# Fitting an antibody Fv to a basic patch on an AsnC/Lrp domain

A surface rich in arginine and lysine poses a chemical problem: its side chains are charged, flexible and well hydrated, and a binder has to make up for the water it displaces. The target here presents such a patch, spread over helices and loops. It is an AsnC/Lrp transcription regulator ligand binding domain-containing protein from the TACK group.

Target sequence: MILVSACVLIRTSHGKFKEAVERIQQIKGVARVFPVLGRYDAVADVECPSISELGSTVVRISRLAGVVFTETLVEVQKQE

Starting Fv: VH: EVTLKESGPALVKPTQTLTLTCTFSGFSLSTSPFLMGWIRQPPGKALEWLANINRNDYKYYNPSLKNRLTISKDTSKNQVVLTMTNMDPVDTATYYCARIEDGTPDVWGQGTMVTVSS VL: DIQMTQSPSSLSASVGDRVTITCLASEDIDYELAWYQQKPGKAPKLLIYAADLLDSGVPSRFSGSGSGTDYTLTISSLQPEDFATYYCQQQDPKSWTFGGGTKVEIK

Backbone model:
């Protein structure tokens, strides 16, 4: 089975980083979440069985308290 | 296939300590985002959360019962253990073990009925 | 601690009816709400999580909605197997709480 993979770039509000990352780690489809430096505060690696389920995961992340902005980068997969 | 099974005494006397063990299979707690938790339901009444534990040994307890509850895990045996002290007849309930994904119990054990009476 | 107030506590309905059940949180829970179905003698079964996402294998006649403090479970056309007790649940794993339940009975 081929999974749909993506990186979700996450910006958190001031003082909410630890709480947000802790909750994001528990969301179905999130393989890991880790802090970064730059325009964003964290990156979540997401793996889902379908594009539809990826969309649901992204919406769930964006709804969390302390999450201000997200940008999703979907992995382009080759089929042979 | 994921399975959860509760084990422990069916009858406990008032003031005694209840120990319940949940044995699970089909997943590893140490390598997953799941939590394990305990939920009870008195006969004919609503569900009541008791405690949960994650892979990093963070423990969360129902505040109204915190002084009476201890949750622990043994990941090598795929077990989670709940201890509840000073049992009282009002604690008579079905006790469920649950696997928790994304804040929701997605797999439940069959439950074990615990009666507290003299 | 977040309290979940569920209404009504019971209702009677006929097969084919549209049924709505309401759950009110004591504070804004940001879509962190799940719905469960429980039949007598059985463990609860997850229906909906994150306010409006249907769990795998759950019939499409079930739907969830709401935001902030007000959430609703809707059964668009009640079936014989839907007579059960329904619970809402706040999903924060640090201190999650259940509503008091709504018993849906056959009329």
């Amino acid at each position: 089975m081929i999974l749909v993979s993506a990186c979700v770039l996450i910006r958190t509000s001031h003082g909410k980083f630890k709480e947000a990352v802790e909750r994001i780690q528990q969301i179905k489809g999130v393989a890991r979440v880790f802090p970064v430096l730059g325009r964003y505060d964290a990156v979540a690696d997401v793996e889902c069985p379908s594009i539809s389920e990826l969309g649901s995961t992204v919406v769930r992340i964006s709804r969390l308290a302390g999450v201000v902005f997200t940008e999703t980068l979907v992995e382009v997969q080759k089929q042979e | 296939e994921v399975t959860l099974k509760e084990s422990g005494p069916a009858l406990v006397k008032p003031t005694q300590t209840l120990t319940l063990t949940c044995t699970f299979s089909g997943f590893s707690l140490s390598t997953s985002p799941f939590l394990m938790g305990w939920i009870r339901q008195p006969p004919g009444k609503a569900l009541e959360w008791l405690a949960n534990i994650n892979r990093n040994d963070y423990k969360y307890y129902n505040p109204s019962l915190k002084n009476r509850l201890t949750i622990s895990k043994d990941t090598s045996k795929n077990q989670v253990v709940l201890t509840m002290t000073n049992m009282d007849p009002v604690d008579t309930a079905t006790y469920y073990c649950a696997r928790i994904e994304d804040g929701t119990p997605d797999v439940w054990g069959q439950g074990t009925m615990v009666t507290v009476s003299s | 601690d977040i309290q979940m107030t569920q209404s009504p506590s019971s209702l009677s309905a006929s097969v084919g009816d549209r049924v709505t059940i309401t759950c009110l949180a004591s504070e804004d829970i940001d879509y962190e709400l799940a719905w469960y179905q429980q039949k007598p003698g059985k463990a609860p079964k997850l229906l909906i999580y994150a306010a409006d996402l249907l769990d795998s294998g759950v019939p499409s006649r079930f739907s969830g909605s709401g935001s902030g403090t007000d959430y609703t479970l809707t059964i668009s056309s009640l079936q014989p197997e839907d007579f059960a007790t329904y619970y809402c649940q706040q999903q924060d794993p640090k201190s999650w709480t259940f509503g008091g339940g709504t018993k849906v009975e056959i009329k």

All structures and effects on binding below are computed rather than measured, and may be mistaken. Binder residues carry H: or L: for the heavy or light chain and are numbered sequentially along each; unprefixed residues belong to the target. Each step applies its swaps to the working design, the best so far, and is judged against it.

## Step 1: H:P33Q/L:Q91Y

H:Pro33 grazes Gln25, while L:Gln91 lies at the edge of Arg23 and Arg60. With glutamine and tyrosine in their places, the design ranks far lower. No reliable bound model emerges. Losing proline may loosen CDR-H1, or tyrosine may crowd the arginines.

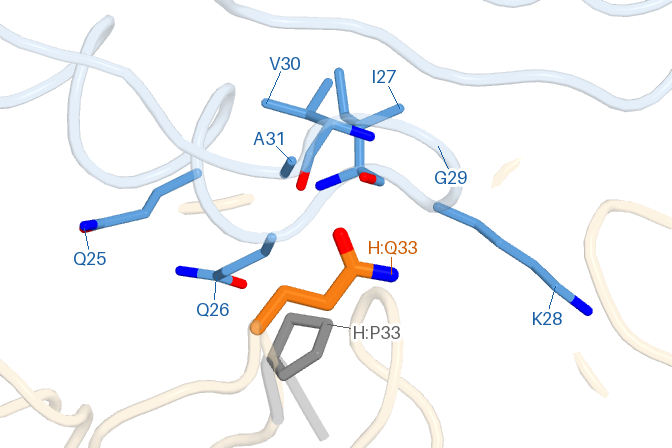
H:P33Q beside Gln25 and Gln26, with the old side chain gray, the new one orange and target residues blue. Here and below, any dashes link polar atoms that lie close in one sampled model; the text follows the consensus of the predictions, so the two can differ.

## Step 2: H:R55H/H:G103W/L:D52F/L:K94D

L:Asp52 forms a salt bridge with Arg63, whereas H:Arg55, H:Gly103 and L:Lys94 only brush Gln25, Arg23 and Glu22, respectively. Predicted affinity decreases sharply, and the complex cannot be modelled with confidence. Phenylalanine cannot keep the salt bridge, and tryptophan may not fit in a glycine's space.

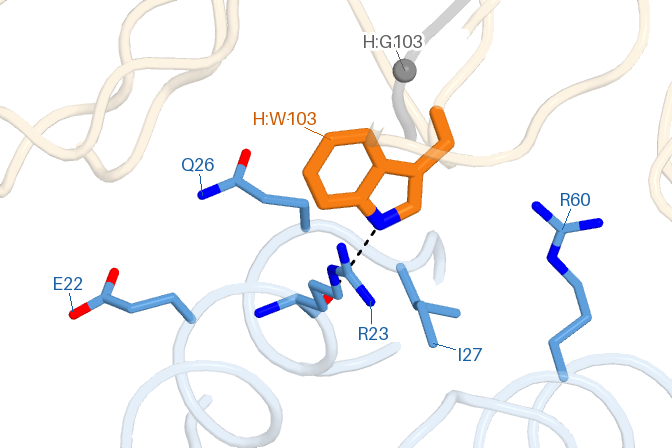
H:G103W near Arg23, Gln26 and Arg60.

## Step 3: H:D102W/L:Y31E/L:E32Y/L:L53H

H:Asp102 in CDR-H3 and L:Glu32 in CDR-L1 each pair with both Arg23 and Arg60. L:Tyr31 rests against Arg63, and L:Leu53 against Ser56. The variant is predicted to bind much worse and has no dependable placement. Removing both carboxylates from the arginine pair is a likely cause.

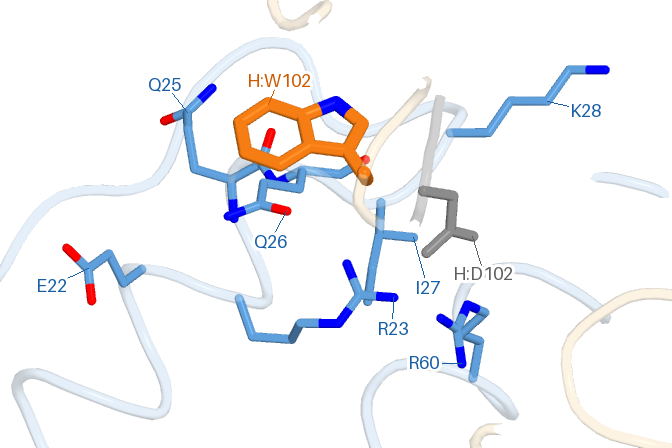
H:D102W overlaid on the earlier design's pose, among Arg23, Gln26 and Arg60.

## Step 4: H:P33S/L:A50D

H:Pro33 skims Gln25. L:Ala50, in CDR-L2, sits against Arg60 and hydrogen-bonds through its backbone to Arg63. These swaps are predicted to be very harmful, leaving the binding geometry uncertain. Even beside an arginine, aspartate may be costly to bury in an alanine's space, though the lost proline could also matter.

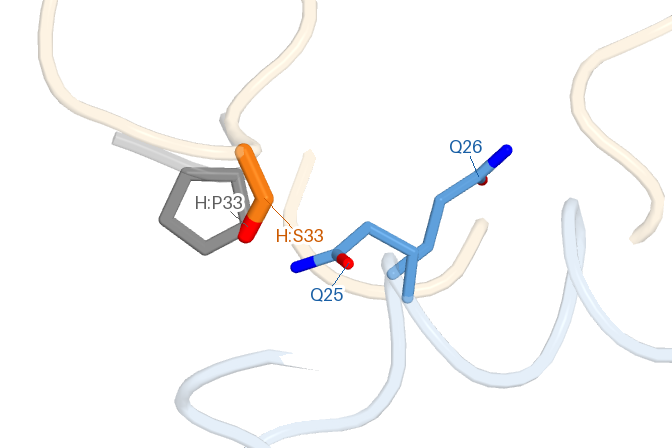
H:P33S superimposed on the earlier pose, next to Gln25 and Gln26.

## Step 5: H:D102Y/L:E32W

Aromatic rings replace H:Asp102 and L:Glu32, the acids that bridge to Arg23 and Arg60. The result ranks far worse, with no trustworthy complex. Rings can stack on arginine, but here that appears a poor substitute for charge pairing at one or both positions.

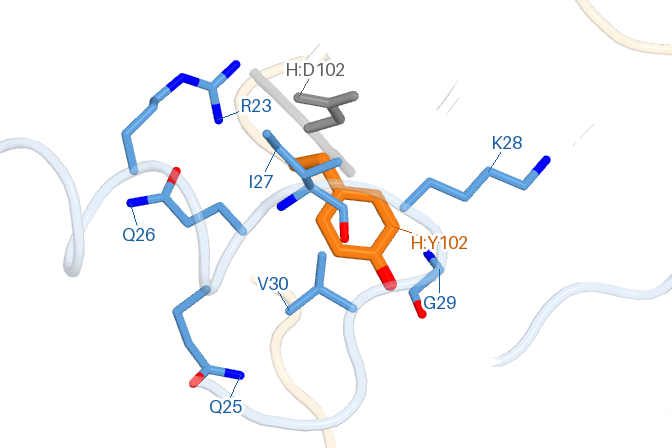
H:D102Y laid onto the earlier pose, with Arg23, Gln26 and Lys28.

## Step 6: H:L35Y/H:D102Y/L:A50G/L:P93A

H:Leu35 just reaches Gln26, H:Asp102 holds the arginine pair, L:Ala50 leans on Arg60, and L:Pro93 meets Arg23. Predicted affinity decreases greatly, and no clear binding mode remains. L:Glu32 is intact this time, hinting that it cannot stand in for H:Asp102, although the other swaps cloud that reading.

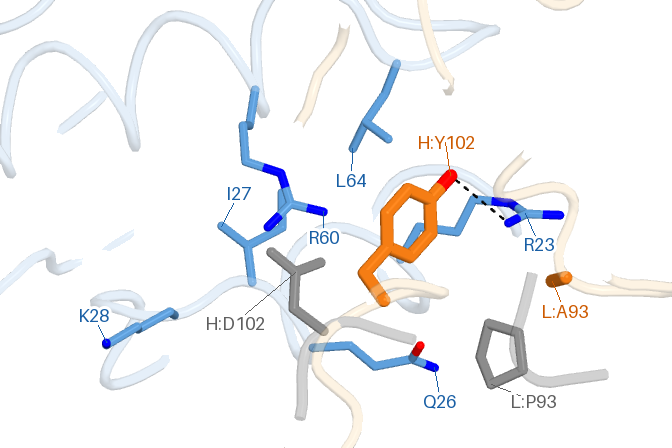
H:D102Y and L:P93A around Arg23, Gln26 and Arg60.

## Step 7: H:E101Y/L:L53I

H:Glu101, in CDR-H3, lies against Lys28 without forming a salt bridge, and L:Leu53 contacts Ser56. This variant ranks higher and becomes the working design.

H:Tyr101 keeps the Lys28 contact and adds a hydrogen bond to the Gly29 backbone, while L:Ile53 only grazes Ser56 and Arg60. Elsewhere, H:Leu35 settles against Gln26 and L:Ala50 loses its bond to Arg63. Tyrosine plausibly helps by offering a flat face to lysine's aliphatic stem along with a polar tip, but neither swap is tested alone.

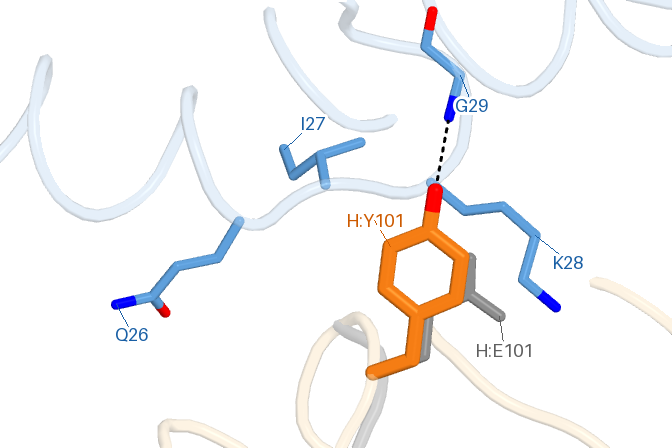
H:E101Y beside Lys28 and Gly29.

## Step 8: L:A50E/L:D55E

L:Ala50 abuts Arg60, and L:Asp55 makes marginal contact with Lys28. With glutamate at both, the Fv is predicted to bind far worse and cannot be reliably positioned. As in step 4, an acid replaces L:Ala50, which suggests that this spot has little room for a larger, charged group.

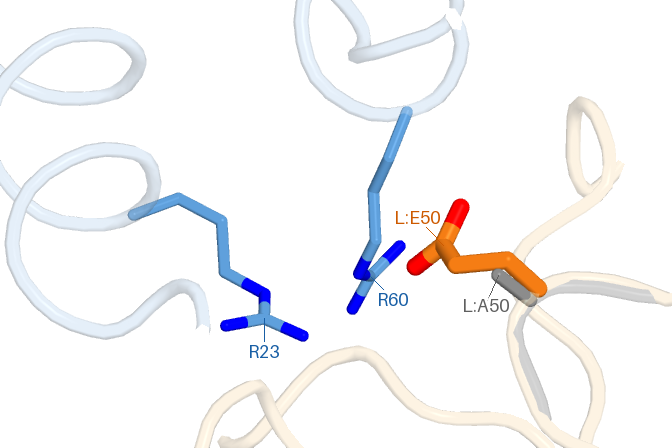
L:A50E placed on the earlier pose, near Arg23 and Arg60.

## Step 9: H:R55T/H:D102F/L:D92Q/L:P93W

Besides its salt bridges, H:Asp102 hydrogen-bonds to the backbones of Gln26 and Lys28 in the working design. L:Pro93 rests on Arg23, which L:Asp92 brushes, and H:Arg55 skims Gln25. The combination ranks far lower and yields no credible complex. Loss of the H:Asp102 carboxylate is again a likely contributor.

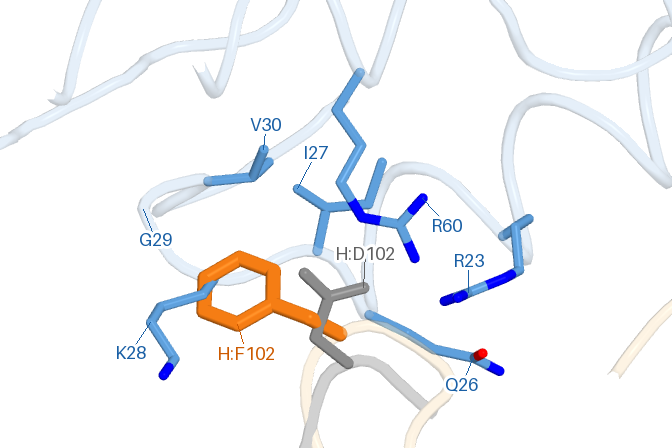
H:D102F overlaid on the earlier pose, with Arg23, Lys28 and Arg60.

## Step 10: H:Y101W/L:P93Y

H:Tyr101 engages Lys28 and the Gly29 backbone, while L:Pro93 touches Arg23. Enlarging both decreases predicted affinity.

H:Trp101 stays on Lys28 but bonds to the Gln26 backbone instead, and L:Tyr93 still meets Arg23. Lys28 gains contact with L:Tyr49 and a salt bridge with L:Asp55, while H:Leu35 leaves Gln26 and L:Asp30 leaves Ala65. The bigger rings may tilt the Fv toward Lys28 at the expense of other contacts.

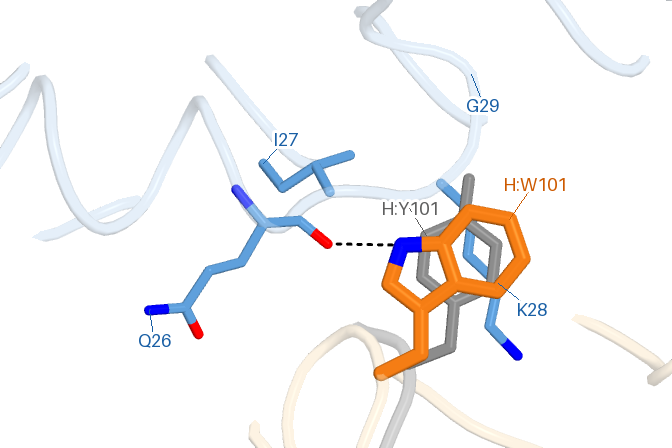
H:Y101W alongside Gln26, Lys28 and Gly29.

## Step 11: H:D102P/L:D30S/L:Y49I/L:I53E

H:Asp102 bridges Arg23 and Arg60, L:Asp30 contacts Ala65, and L:Ile53 grazes Ser56 and Arg60. Framework residue L:Tyr49 has no lasting target contact. The set is predicted to be strongly harmful, and the bound arrangement is unresolved. Proline removes both a charge and a backbone NH, so it may disrupt the salt bridges and the main-chain bond to Gln26 together.

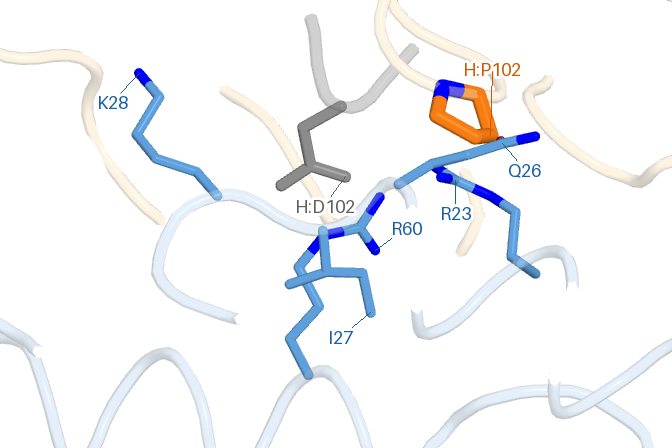
H:D102P superimposed on the earlier pose, among Arg23, Gln26 and Arg60.

## Step 12: L:D52W/L:D55Y

In CDR-L2, L:Asp52 pairs with Arg63 and L:Asp55 sits at the fringe of Lys28. The aromatic version ranks much worse, without a convincing bound model. Like step 2, it removes the Arg63 salt bridge, which may explain both results.

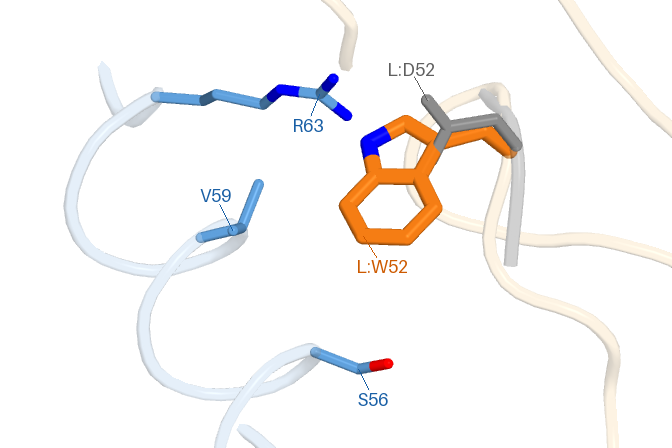
L:D52W laid onto the earlier pose, near Ser56, Val59 and Arg63.

## Step 13: H:P33L/L:Y31M/L:E32Q/L:Q91E

L:Glu32 pairs with Arg23 and Arg60, which L:Gln91 only brushes. L:Tyr31 lies on Arg63, and H:Pro33 skims Gln25 and Gln26. Predicted affinity decreases steeply, and no firm contacts can be assigned. Neutralizing L:Glu32 may be responsible, as may losing the ring or the proline; the new acid nearby does not compensate.

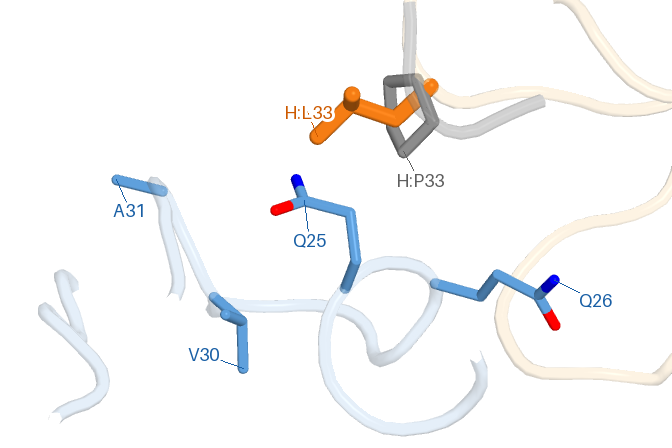
H:P33L placed on the earlier pose, beside Gln25 and Gln26.

## Step 14: H:Y58E/L:D30Y/L:Q91E/L:P93I

H:Tyr58 lightly touches Glu22, and L:Asp30 contacts Ala65. In CDR-L3, L:Gln91 borders Arg23 and Arg60, and L:Pro93 rests on Arg23. The variant is predicted to bind far better, and all four swaps enter the working design.

L:Tyr30 covers Leu64 as well as Ala65, L:Glu91 forms a salt bridge with Arg23, and L:Ile93 meets Gln26. H:Glu58 has no persistent contact. L:Glu32 gives up its Arg60 bridge but reaches Leu64, L:Tyr49 settles on Arg60, and L:Ala50 regains its bond to Arg63. Gln26 loses its H:Leu35 contact and its backbone bond to H:Asp102.

The gain plausibly comes from covering a nonpolar patch and giving Arg23 another acid, though the swaps cannot be separated. Unlike in step 13, L:Glu91 here joins an intact L:Glu32.

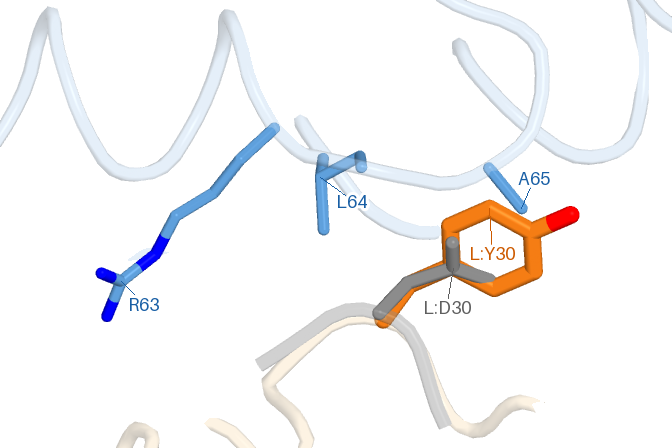
L:D30Y beside Arg63, Leu64 and Ala65.

## Step 15: H:M36L/H:Y101D/L:Y30F/L:Y31I

H:Tyr101 lies on Lys28, L:Tyr30 on Leu64 and Ala65, and L:Tyr31 on Arg63, while H:Met36 has no regular target partner. Replacing all four ranks far lower and leaves no reliable complex. Phenylalanine keeps a ring, so lost aromatic surface against Lys28 and Arg63 seems the likelier cause, but the missing hydroxyl could contribute.

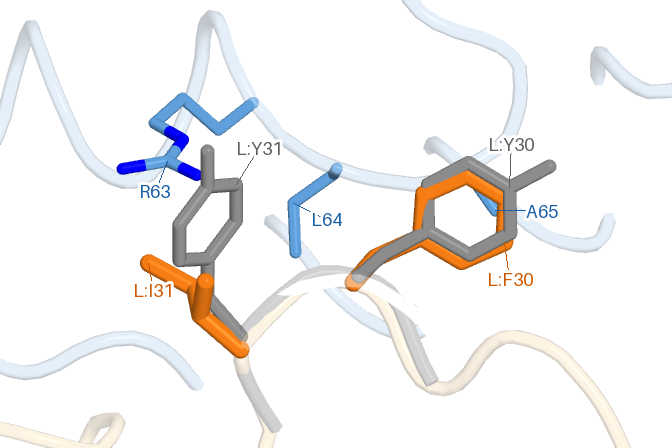
L:Y30F and L:Y31I near Arg63, Leu64 and Ala65.

## Step 16: H:S32D/L:D55E

Neither H:Ser32 nor L:Asp55 consistently touches the target. The swaps are predicted to be harmless, ranking about level, and are not carried forward.

H:Asp32 stays out of contact, while the longer L:Glu55 forms a salt bridge with Lys28, perhaps too exposed to add much. Its tolerance here points to L:A50E as the problem in step 8, albeit in a different working design.

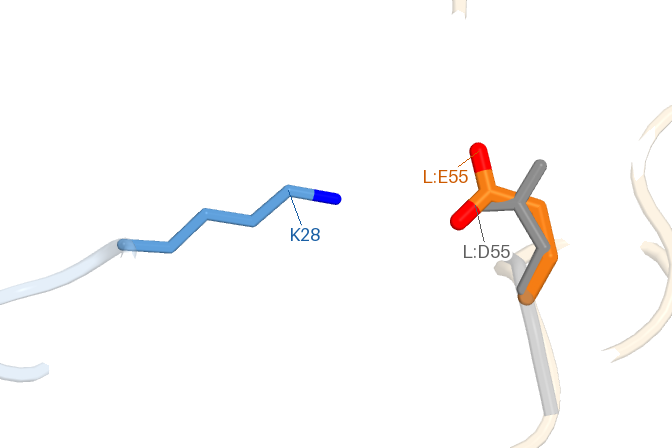
L:D55E next to Lys28.

## Step 17: L:Y30N/L:Y49F

L:Tyr30 covers Leu64 and Ala65, and L:Tyr49 leans on Arg60. The variant ranks much worse.

L:Phe49 keeps the Arg60 contact. L:Asn30 hydrogen-bonds to the Arg63 backbone but abandons the nonpolar patch, and L:Glu32 also loses Leu64. This suggests that one polar bond cannot replace the surface buried by L:Tyr30, although an effect of L:Y49F is not excluded.

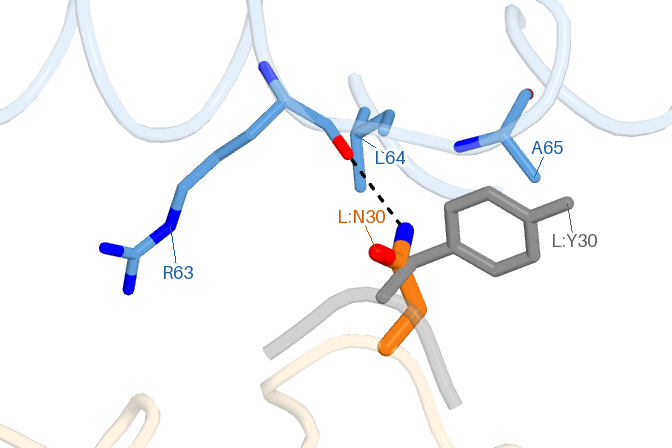
L:Y30N with Arg63, Leu64 and Ala65.

## Final design: H:Y58E/H:E101Y/L:D30Y/L:L53I/L:Q91E/L:P93I

The best design comes from step 14 and includes the swaps of step 7. It ranks far higher than the start, and its modelled interface is of moderate confidence.

Final Fv: VH: EVTLKESGPALVKPTQTLTLTCTFSGFSLSTSPFLMGWIRQPPGKALEWLANINRNDEKYYNPSLKNRLTISKDTSKNQVVLTMTNMDPVDTATYYCARIYDGTPDVWGQGTMVTVSS VL: DIQMTQSPSSLSASVGDRVTITCLASEDIYYELAWYQQKPGKAPKLLIYAADILDSGVPSRFSGSGSGTDYTLTISSLQPEDFATYYCQQEDIKSWTFGGGTKVEIK

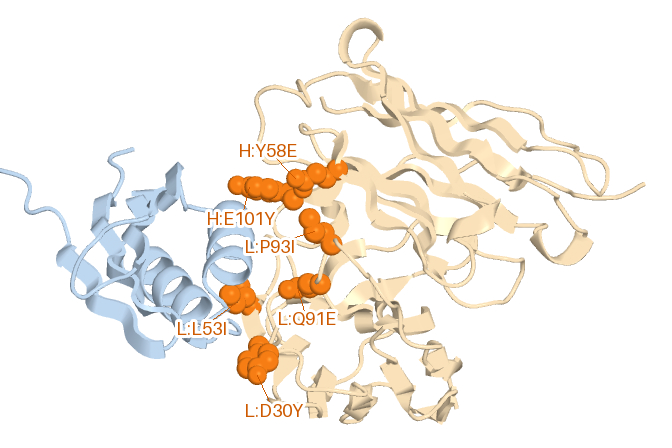
The final complex, with the target pale blue, the binder pale orange and side chains that differ from the start as orange spheres.

## What this target wants from a binder

The predictions favor carboxylates placed directly at the arginines: H:Asp102 for Arg23 and Arg60, L:Glu32 and L:Glu91 for Arg23, and L:Asp52 for Arg63. Around them, they favor aromatic side chains, with L:Tyr30 over Leu64 and Ala65, H:Tyr101 on Lys28, L:Tyr31 on Arg63 and L:Tyr49 on Arg60. Small L:Ala50 and aliphatic L:Ile53 fit against Arg60, L:Ile93 meets Gln26, and L:Lys94 pairs with Glu22.

They disfavor trading the central acids for rings or other neutral residues, putting an acid in place of L:Ala50, and shrinking L:Tyr30 to a polar side chain. Every variant lacking H:Pro33 also ranks far lower, and an extra peripheral salt bridge brings no evident gain. Because the swaps always come in groups, these assignments are inferences. Overall, the predictions favor well-placed acids flanked by aromatic and aliphatic packing over simply adding negative charge.